The target is the Mei2-like C-terminal RNA recognition motif domain-containing protein from Perkinsus olseni.

Target sequence: MSPIALQTPVAAEIGPTPRGGVTTWMMRNVPSRYTQGELMQEISLAGFEGRFDFFYLPLDRVSMANAGNCFINFTTAEDASEFFDFFAGRVLGRFGSRKVVEVVPAAIQGLPI

Starting minibinder sequence: DEEMIEFLKSLRKKLYELTGIKVVENMDYVEKELKKAKTKEEKKEIFKHYALGMIQYLAQMGYLSEEEIKALLEEVKEFLESQ

All structures and all shifts in binding described here came from computation, not from measurement.

Round 1 made the changes Tyr57Leu/Lys70Val in the binder, and the predicted effect was negative. Tyr57, on helix 3, had rested against the target's Pro58, Ala67 and Phe71, while Lys70, on helix 4, had no consistent partner. The variant could not be placed reliably on the target, so its contacts were unknown. Losing the broad aromatic ring was the likelier cause, though the two changes were not separated. The starting design remained the current lead.

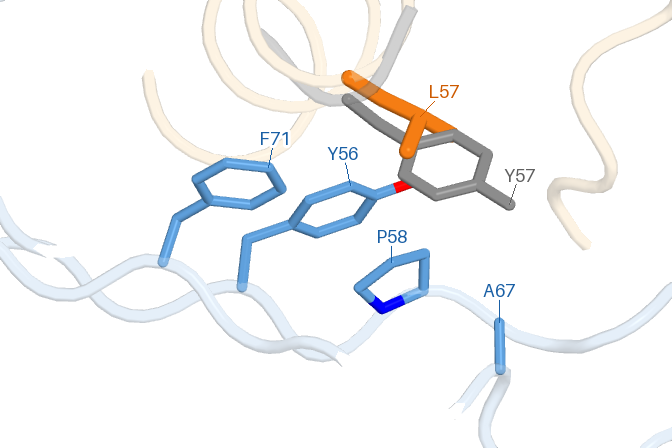
Tyr57Leu is shown near the target's Pro58, Ala67 and Phe71, with the old side chain gray, the new one orange and target residues blue. Throughout, dashed lines are the polar contacts of just the one model drawn; the description keeps to bonds found in a majority of the models.

In round 2, Val24Ala/His49Asn was predicted to stabilize the complex greatly. In a binder loop, Ala24 kept valine's contacts with the target's Leu59 and Arg61 but let go of Met64. On helix 3, His49 had only grazed the target, whereas Asn49 hydrogen-bonded to the backbone of target Phe55, and the binder's Tyr50 came to lie against target Tyr56. Smaller side chains may have let the binder settle more snugly, but neither could be credited alone. Both were carried into the new lead.

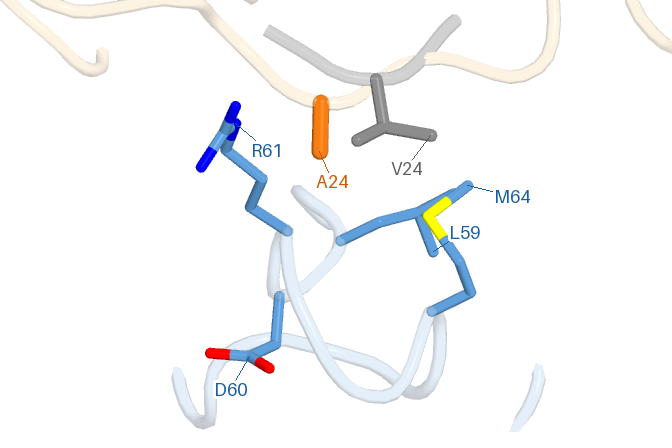
Val24Ala is shown beside the target's Leu59, Arg61 and Met64.

Round 3 tried Glu25Phe, with a strongly negative predicted effect. The binder's Glu25, in the same loop, had formed a hydrogen bond with the target's Tyr56. A carboxylate is a good acceptor for a tyrosine hydroxyl; phenylalanine cannot fill that role, and it found no lasting contact instead. The lost bond probably mattered, and the current lead stayed.

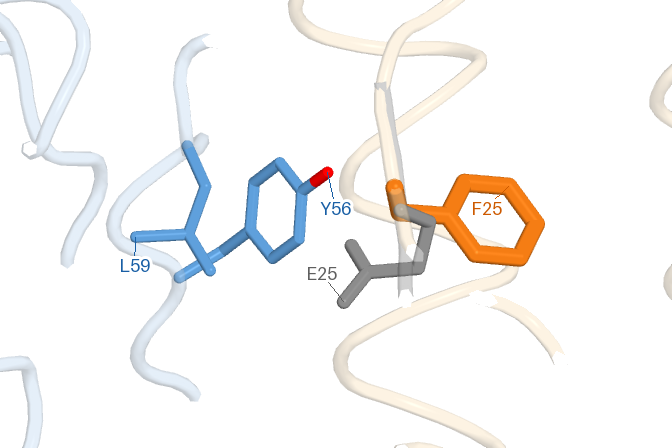
Glu25Phe is shown with the target's Tyr56 and Leu59.

Tyr50Ile/Gln56Val, in round 4, was predicted to destabilize the complex severely and was dropped. On helix 3, Tyr50 had leaned on the target's Tyr56, while Gln56 had touched target Phe71 and Ile108 and hydrogen-bonded to the backbone of Ala107 and Ile108. No dependable arrangement emerged for the variant. Valine cannot make glutamine's side-chain bonds, and both replacements branch close to the backbone, which helices tend to dislike, so either could have contributed.

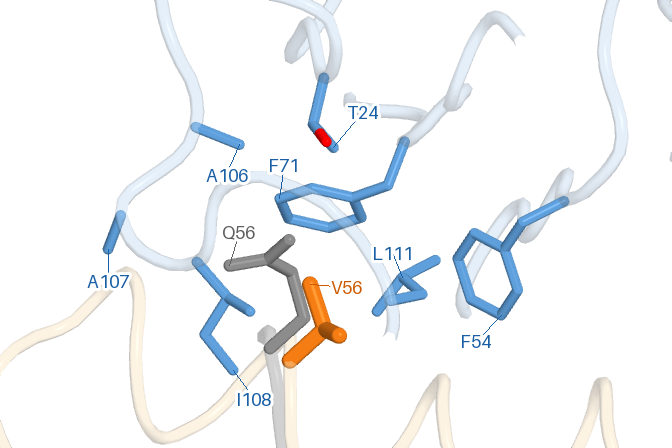
Gln56Val is shown among the target's Phe71, Ala107 and Ile108.

For Leu52Ala/Gln60Met, on helix 3 in round 5, the predicted effect was large and negative. Leu52 had spanned the target's Phe54, Ile108 and Pro112, but alanine reached only Phe54. Met60 kept glutamine's contacts with target Met26, Phe71 and Ala106 and touched Ala107, yet lost the hydrogen bond to that residue's backbone. The pair gave up both nonpolar filling and a polar anchor, a plausible reason for the result, and was not kept.

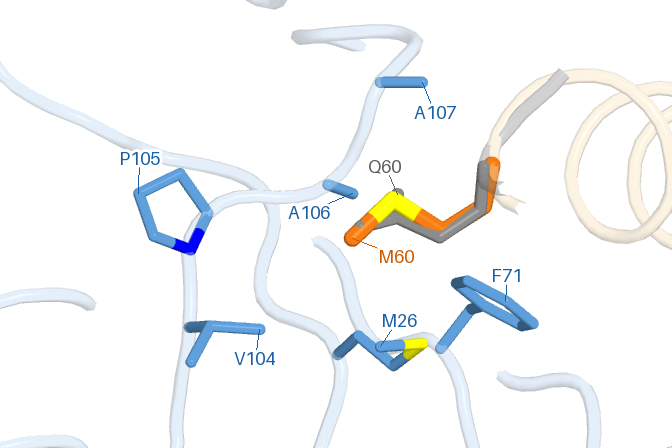
Gln60Met is shown near the target's Met26, Phe71, Ala106 and Ala107.

Round 6 introduced Glu25Arg, which was predicted to destabilize the complex markedly. It replaced the binder's acceptor for target Tyr56 with a longer, positively charged hydrogen-bond donor. The modelled placement was too uncertain to read contacts from, but the result suggested that being polar was not enough here. Glu25 stayed.

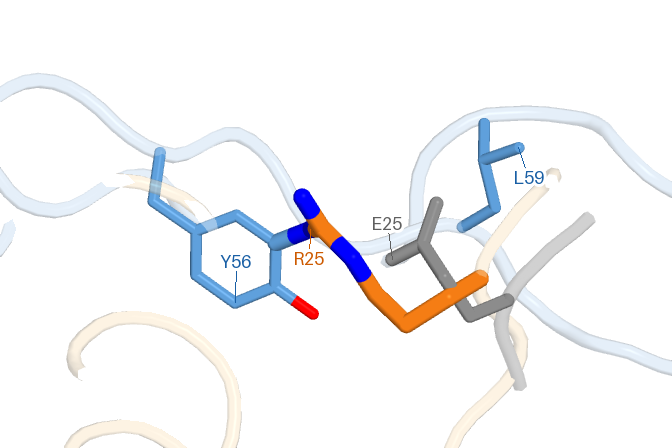
Glu25Arg is shown beside the target's Tyr56 and Leu59.

Round 7 combined Lys22Leu/Lys48Arg, and the predicted effect was positive. In the loop, Lys22 had hardly met the target's Arg61, whereas Leu22 rested against it and removed a nearby like charge. On helix 3, Arg48 kept lysine's contact with target Ile113, added Leu111 and hydrogen-bonded to the Ile113 backbone, a job well suited to arginine's broad donor group. The binder's Asn49 now lay against target Phe54, and its bond to Phe55 was no longer evident. Either change may have helped, and both entered the current lead.

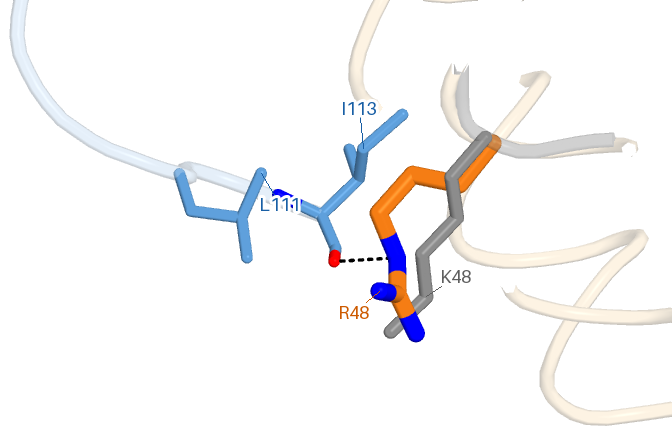
Lys48Arg is shown with the target's Leu111 and Ile113.

The changes in round 8, Asn26Leu/Leu52Asn, were predicted to destabilize the complex substantially. Leu26 made firmer contact with the target's Leu59 and Met64 than the loop's asparagine had. Asn52 still touched target Phe54 and Pro112 but traded Ile108 for Ile113. Putting a polar amide among these greasy side chains probably cost more than the loop gained, since an amide shielded from water needs hydrogen-bond partners. Neither change was retained.

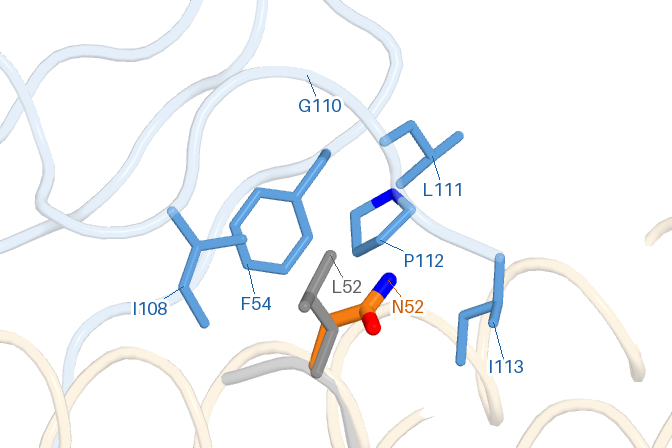
Leu52Asn is shown among the target's Phe54, Ile108, Pro112 and Ile113.

Ala24Gly/Tyr57Phe followed in round 9, with a sharply negative predicted effect. Without a methyl group, binder position 24 only brushed the target's Leu59 and Arg61. Phe57 lost tyrosine's contact with target Pro58 and merely skimmed Asn69 and Phe71. The binder's Arg12 also ended up near the like charge of target Arg61. Two small deletions thus seemed to loosen the fit, in unknown shares, and the current lead stood.

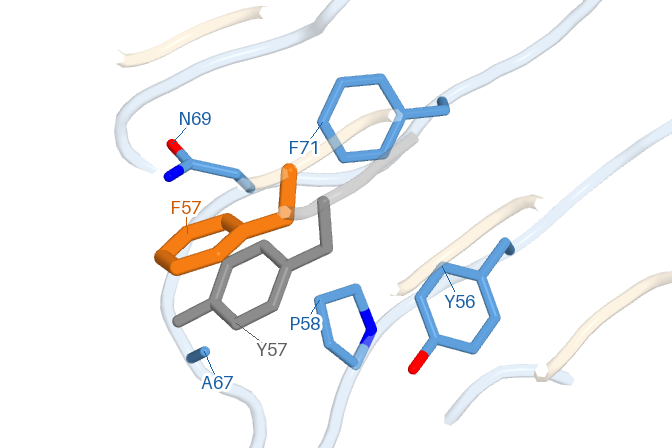
Tyr57Phe is shown near the target's Pro58, Asn69 and Phe71.

Round 10 made the single change Gln56Asn, and it was predicted to destabilize the complex heavily. Like glutamine, the binder's Asn56 touched the target's Phe71 and Ile108 and hydrogen-bonded to the Ile108 backbone, so the contacts did not explain the result. Perhaps the shorter side chain made that bond with poorer geometry, or asparagine suited the helix less well. Gln56 was kept.

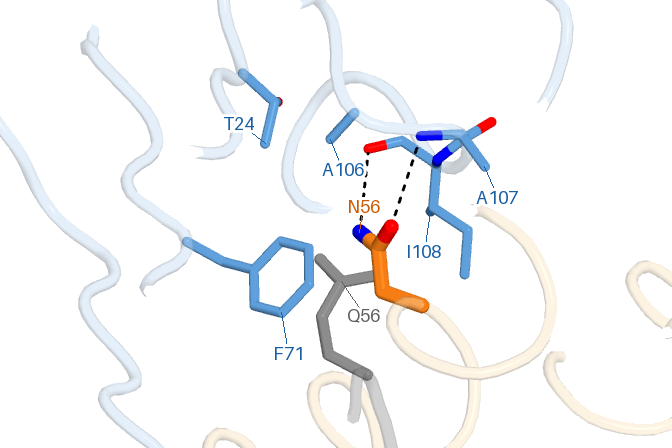
Gln56Asn is shown beside the target's Phe71, Ala107 and Ile108.

The predicted effect of Asn49Tyr/Met54Leu, in round 11, was strongly negative. Tyr49 kept the contact with target Phe54 and added Asp53, including a backbone hydrogen bond, but the binder's Tyr50 came away from target Tyr56. Binder position 54, also on helix 3, only grazed that tyrosine before and after. The bulky ring at 49 may have disturbed the fit beside it despite its new bond. The pair was discarded.

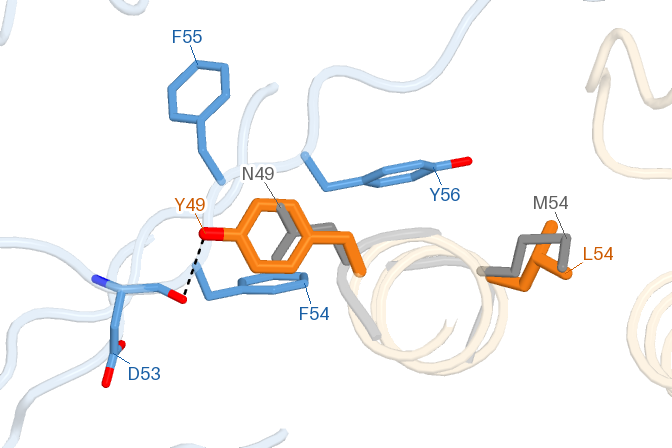
Asn49Tyr/Met54Leu is shown along the target's Asp53, Phe54, Phe55 and Tyr56.

Round 12 paired Asn49Leu/Leu73Phe, which was predicted to destabilize the complex considerably and was not adopted. Leu49 touched the target's Tyr56 instead of Phe54. On helix 4, Phe73 added target Ile108 to leucine's contacts with Pro112 and Ile113. Meanwhile, the binder's Leu52 lost Ile108, and Arg48 lost both Leu111 and its bond to Ile113. The new contacts appeared to come at the expense of established ones.

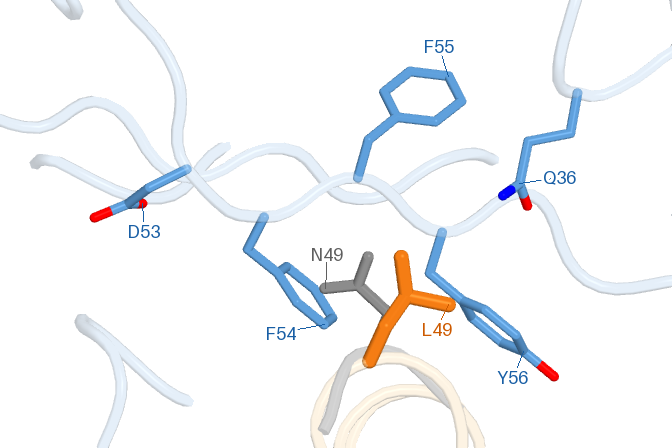
Asn49Leu is shown near the target's Phe54, Phe55 and Tyr56.

Round 13 tested Asn49Leu alone, and the predicted effect was very negative. Leucine touched both Phe54 and Tyr56 of the target, but the binder's Tyr50 lost Tyr56 and Arg48 lost Leu111. This change was therefore enough for a large penalty, leaving Leu73Phe unjudged. With histidine and tyrosine also appearing in poorer designs, position 49 seemed to prefer a small polar side chain beside the target's strand. Asn49 remained.

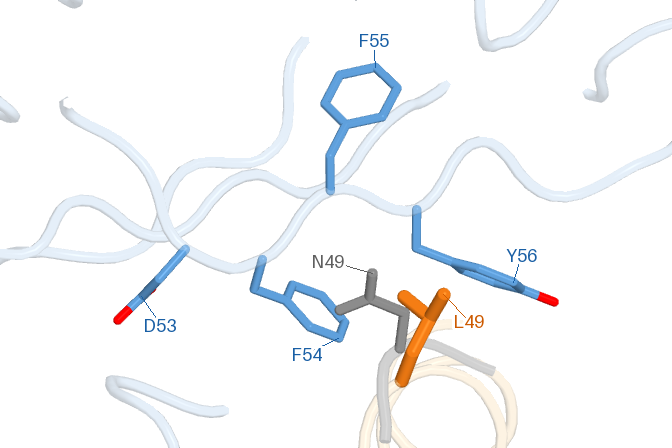
Asn49Leu is shown on its own with the target's Asp53, Phe54 and Tyr56.

In round 14, Leu22Ser/Glu25Asp was predicted to destabilize the complex. Ser22 exchanged leucine's nonpolar contact with the target's Arg61 for a hydrogen bond. Asp25 kept the negative charge but lost the bond to target Tyr56, presumably because it was too short. Together with the phenylalanine and arginine results, this hinted that binder position 25 needed both an acceptor and reach, although Ser22 may have shared the blame. The current lead was unchanged.

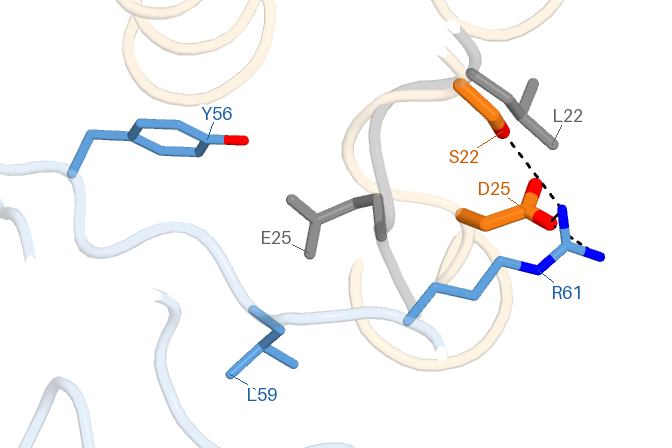
Leu22Ser/Glu25Asp is shown with the target's Tyr56, Leu59 and Arg61.

Leu52Val/Met54Ile came in round 15 and had a large negative predicted effect. Val52 held on to the target's Phe54 but lost Ile108 and Pro112, touching Ile113 instead. The binder's Ile54, like methionine, scarcely met target Tyr56. Arg48 also switched its backbone hydrogen bond from target Ile113 to Asp53. Valine was probably too short to fill leucine's place, and two branched residues may have strained helix 3. Both were set aside.

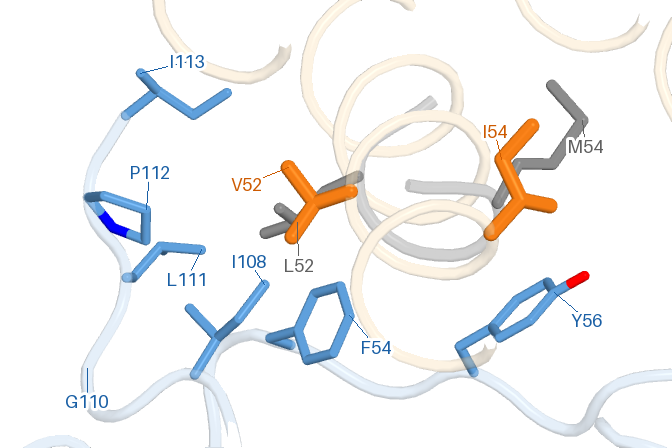
Leu52Val/Met54Ile is shown near the target's Phe54, Tyr56, Ile108 and Pro112.

Round 16 changed the binder's loop with Ala24Arg, which was predicted to destabilize the complex greatly. Arginine lost alanine's contact with the target's Leu59, stayed against Arg61 and reached Met64. A long, positively charged side chain beside another arginine was likely a poor match in both shape and charge, and Ala24 stayed.

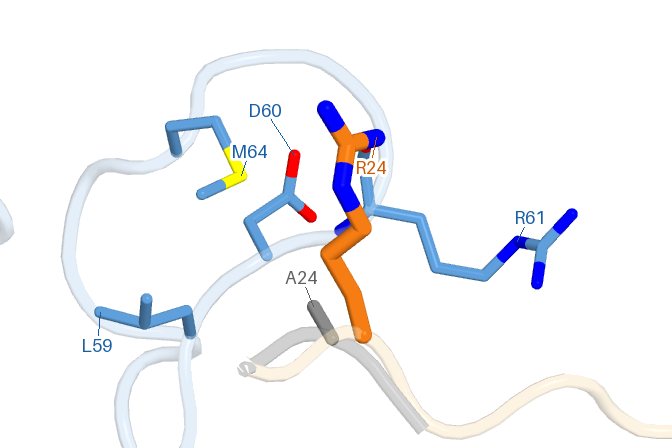
Ala24Arg is shown beside the target's Leu59, Arg61 and Met64.

With Leu52Val/Gln56His in round 17, the predicted effect was decidedly negative, a large setback. The binder's Val52 again lost the target's Ile108, though it kept Phe54 and Pro112 and gained Ile113. His56 touched target Phe54 as well as Phe71 and Ile108, but no longer bonded to the Ile108 backbone. Both changes thus reduced the hold on the same isoleucine, which may explain the outcome. Neither went forward.

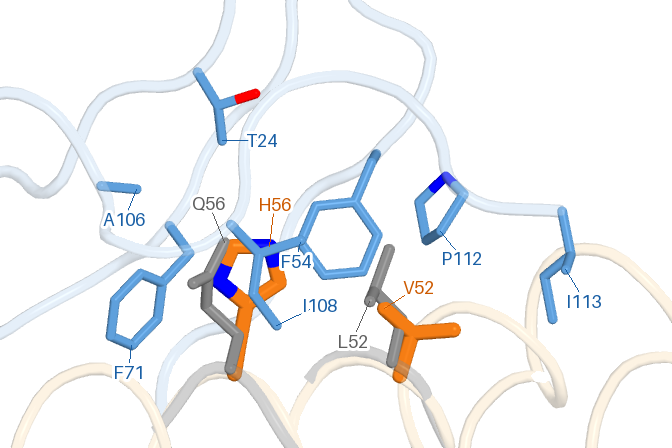
Leu52Val/Gln56His is shown among the target's Phe54, Phe71, Ile108 and Pro112.

Round 18 tried Ala24Trp, and it was predicted to destabilize the complex, so alanine was retained. Tryptophan kept the contacts with the target's Leu59 and Arg61 and added Met64, much as the original valine had, so extra contact did not mean a better design. The penalty was milder than arginine's, perhaps because tryptophan was uncharged and still met Leu59.

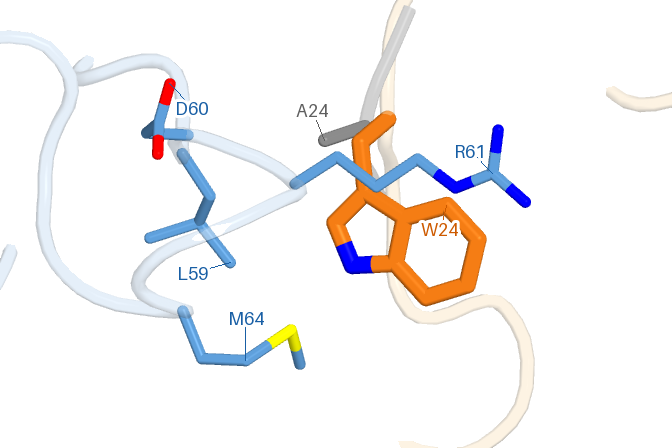
Ala24Trp is shown with the target's Leu59, Arg61 and Met64.

Met27Phe, in round 19, was predicted to stabilize the complex. This position on the binder's helix 2 had no persistent contact with the target before or after, so the interface offered no explanation. The ring might have steadied the binder's own fold near the contacting loop, but that was conjecture. The variant became the current lead.

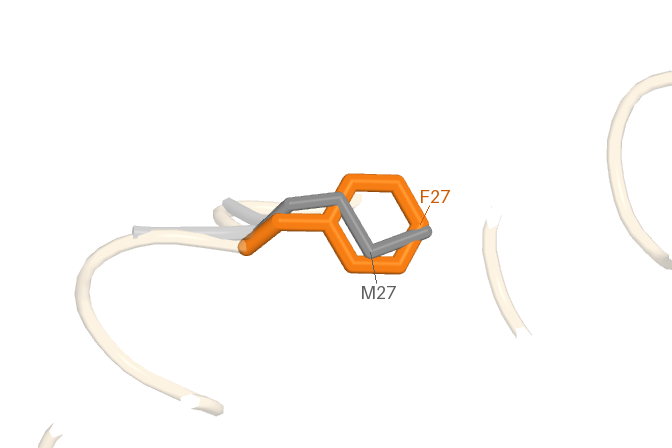
Met27Phe is shown with no target residue close enough to be drawn.

That design was the best overall, carrying Lys22Leu/Val24Ala/Met27Phe/Lys48Arg/His49Asn. Its interface was modelled with confidence, and it was predicted to form a far more stable complex than the starting design.

Final minibinder sequence: DEEMIEFLKSLRKKLYELTGILVAENFDYVEKELKKAKTKEEKKEIFRNYALGMIQYLAQMGYLSEEEIKALLEEVKEFLESQ

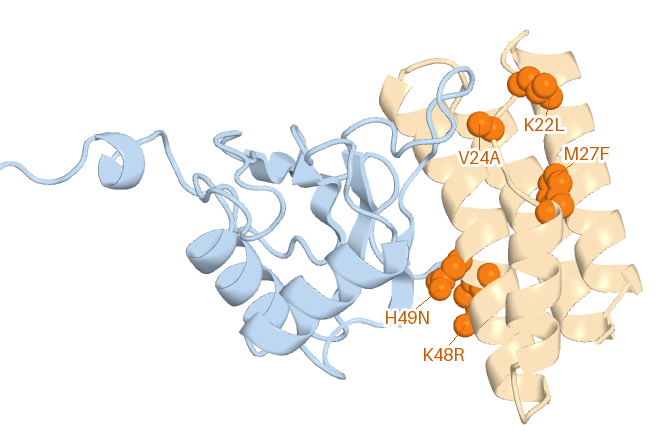
The whole final complex is shown with the target pale blue, the binder pale orange and the side chains that differ from the start as orange spheres.

The predictions favored a binder whose helix 3 covered the target's exposed aromatic residues and held the nonpolar stretch from Ala106 to Ile113. They favored leucine at binder position 52 to bridge target Phe54, Ile108 and Pro112, and tyrosines at 50 and 57 against target Tyr56 and Pro58/Phe71, respectively. Long hydrogen-bonding side chains suited the target's backbone, with binder Arg48, Gln56 and Gln60 reaching Ile113, Ile108 and Ala107 in turn, while position 49 did best with a compact asparagine. The binder's nonpolar Ala59, Ile69, Leu73, Val76 and Leu80 completed this surface, though none was varied alone.

In the binder's loop, the predictions favored alanine at 24 against target Leu59 and Arg61, and glutamate at 25 to reach target Tyr56, with phenylalanine at 27 just outside the interface. Leucine at 22 accompanied a gain but was not among the final design's main contacts. The evidence was firmest at positions 24, 25, 27, 49 and 56, which were each changed singly. The predictions disfavored positive charge near target Arg61, bulk at binder positions 24 and 49, shorter side chains at 25, 52 and 56, and new contacts that displaced existing ones.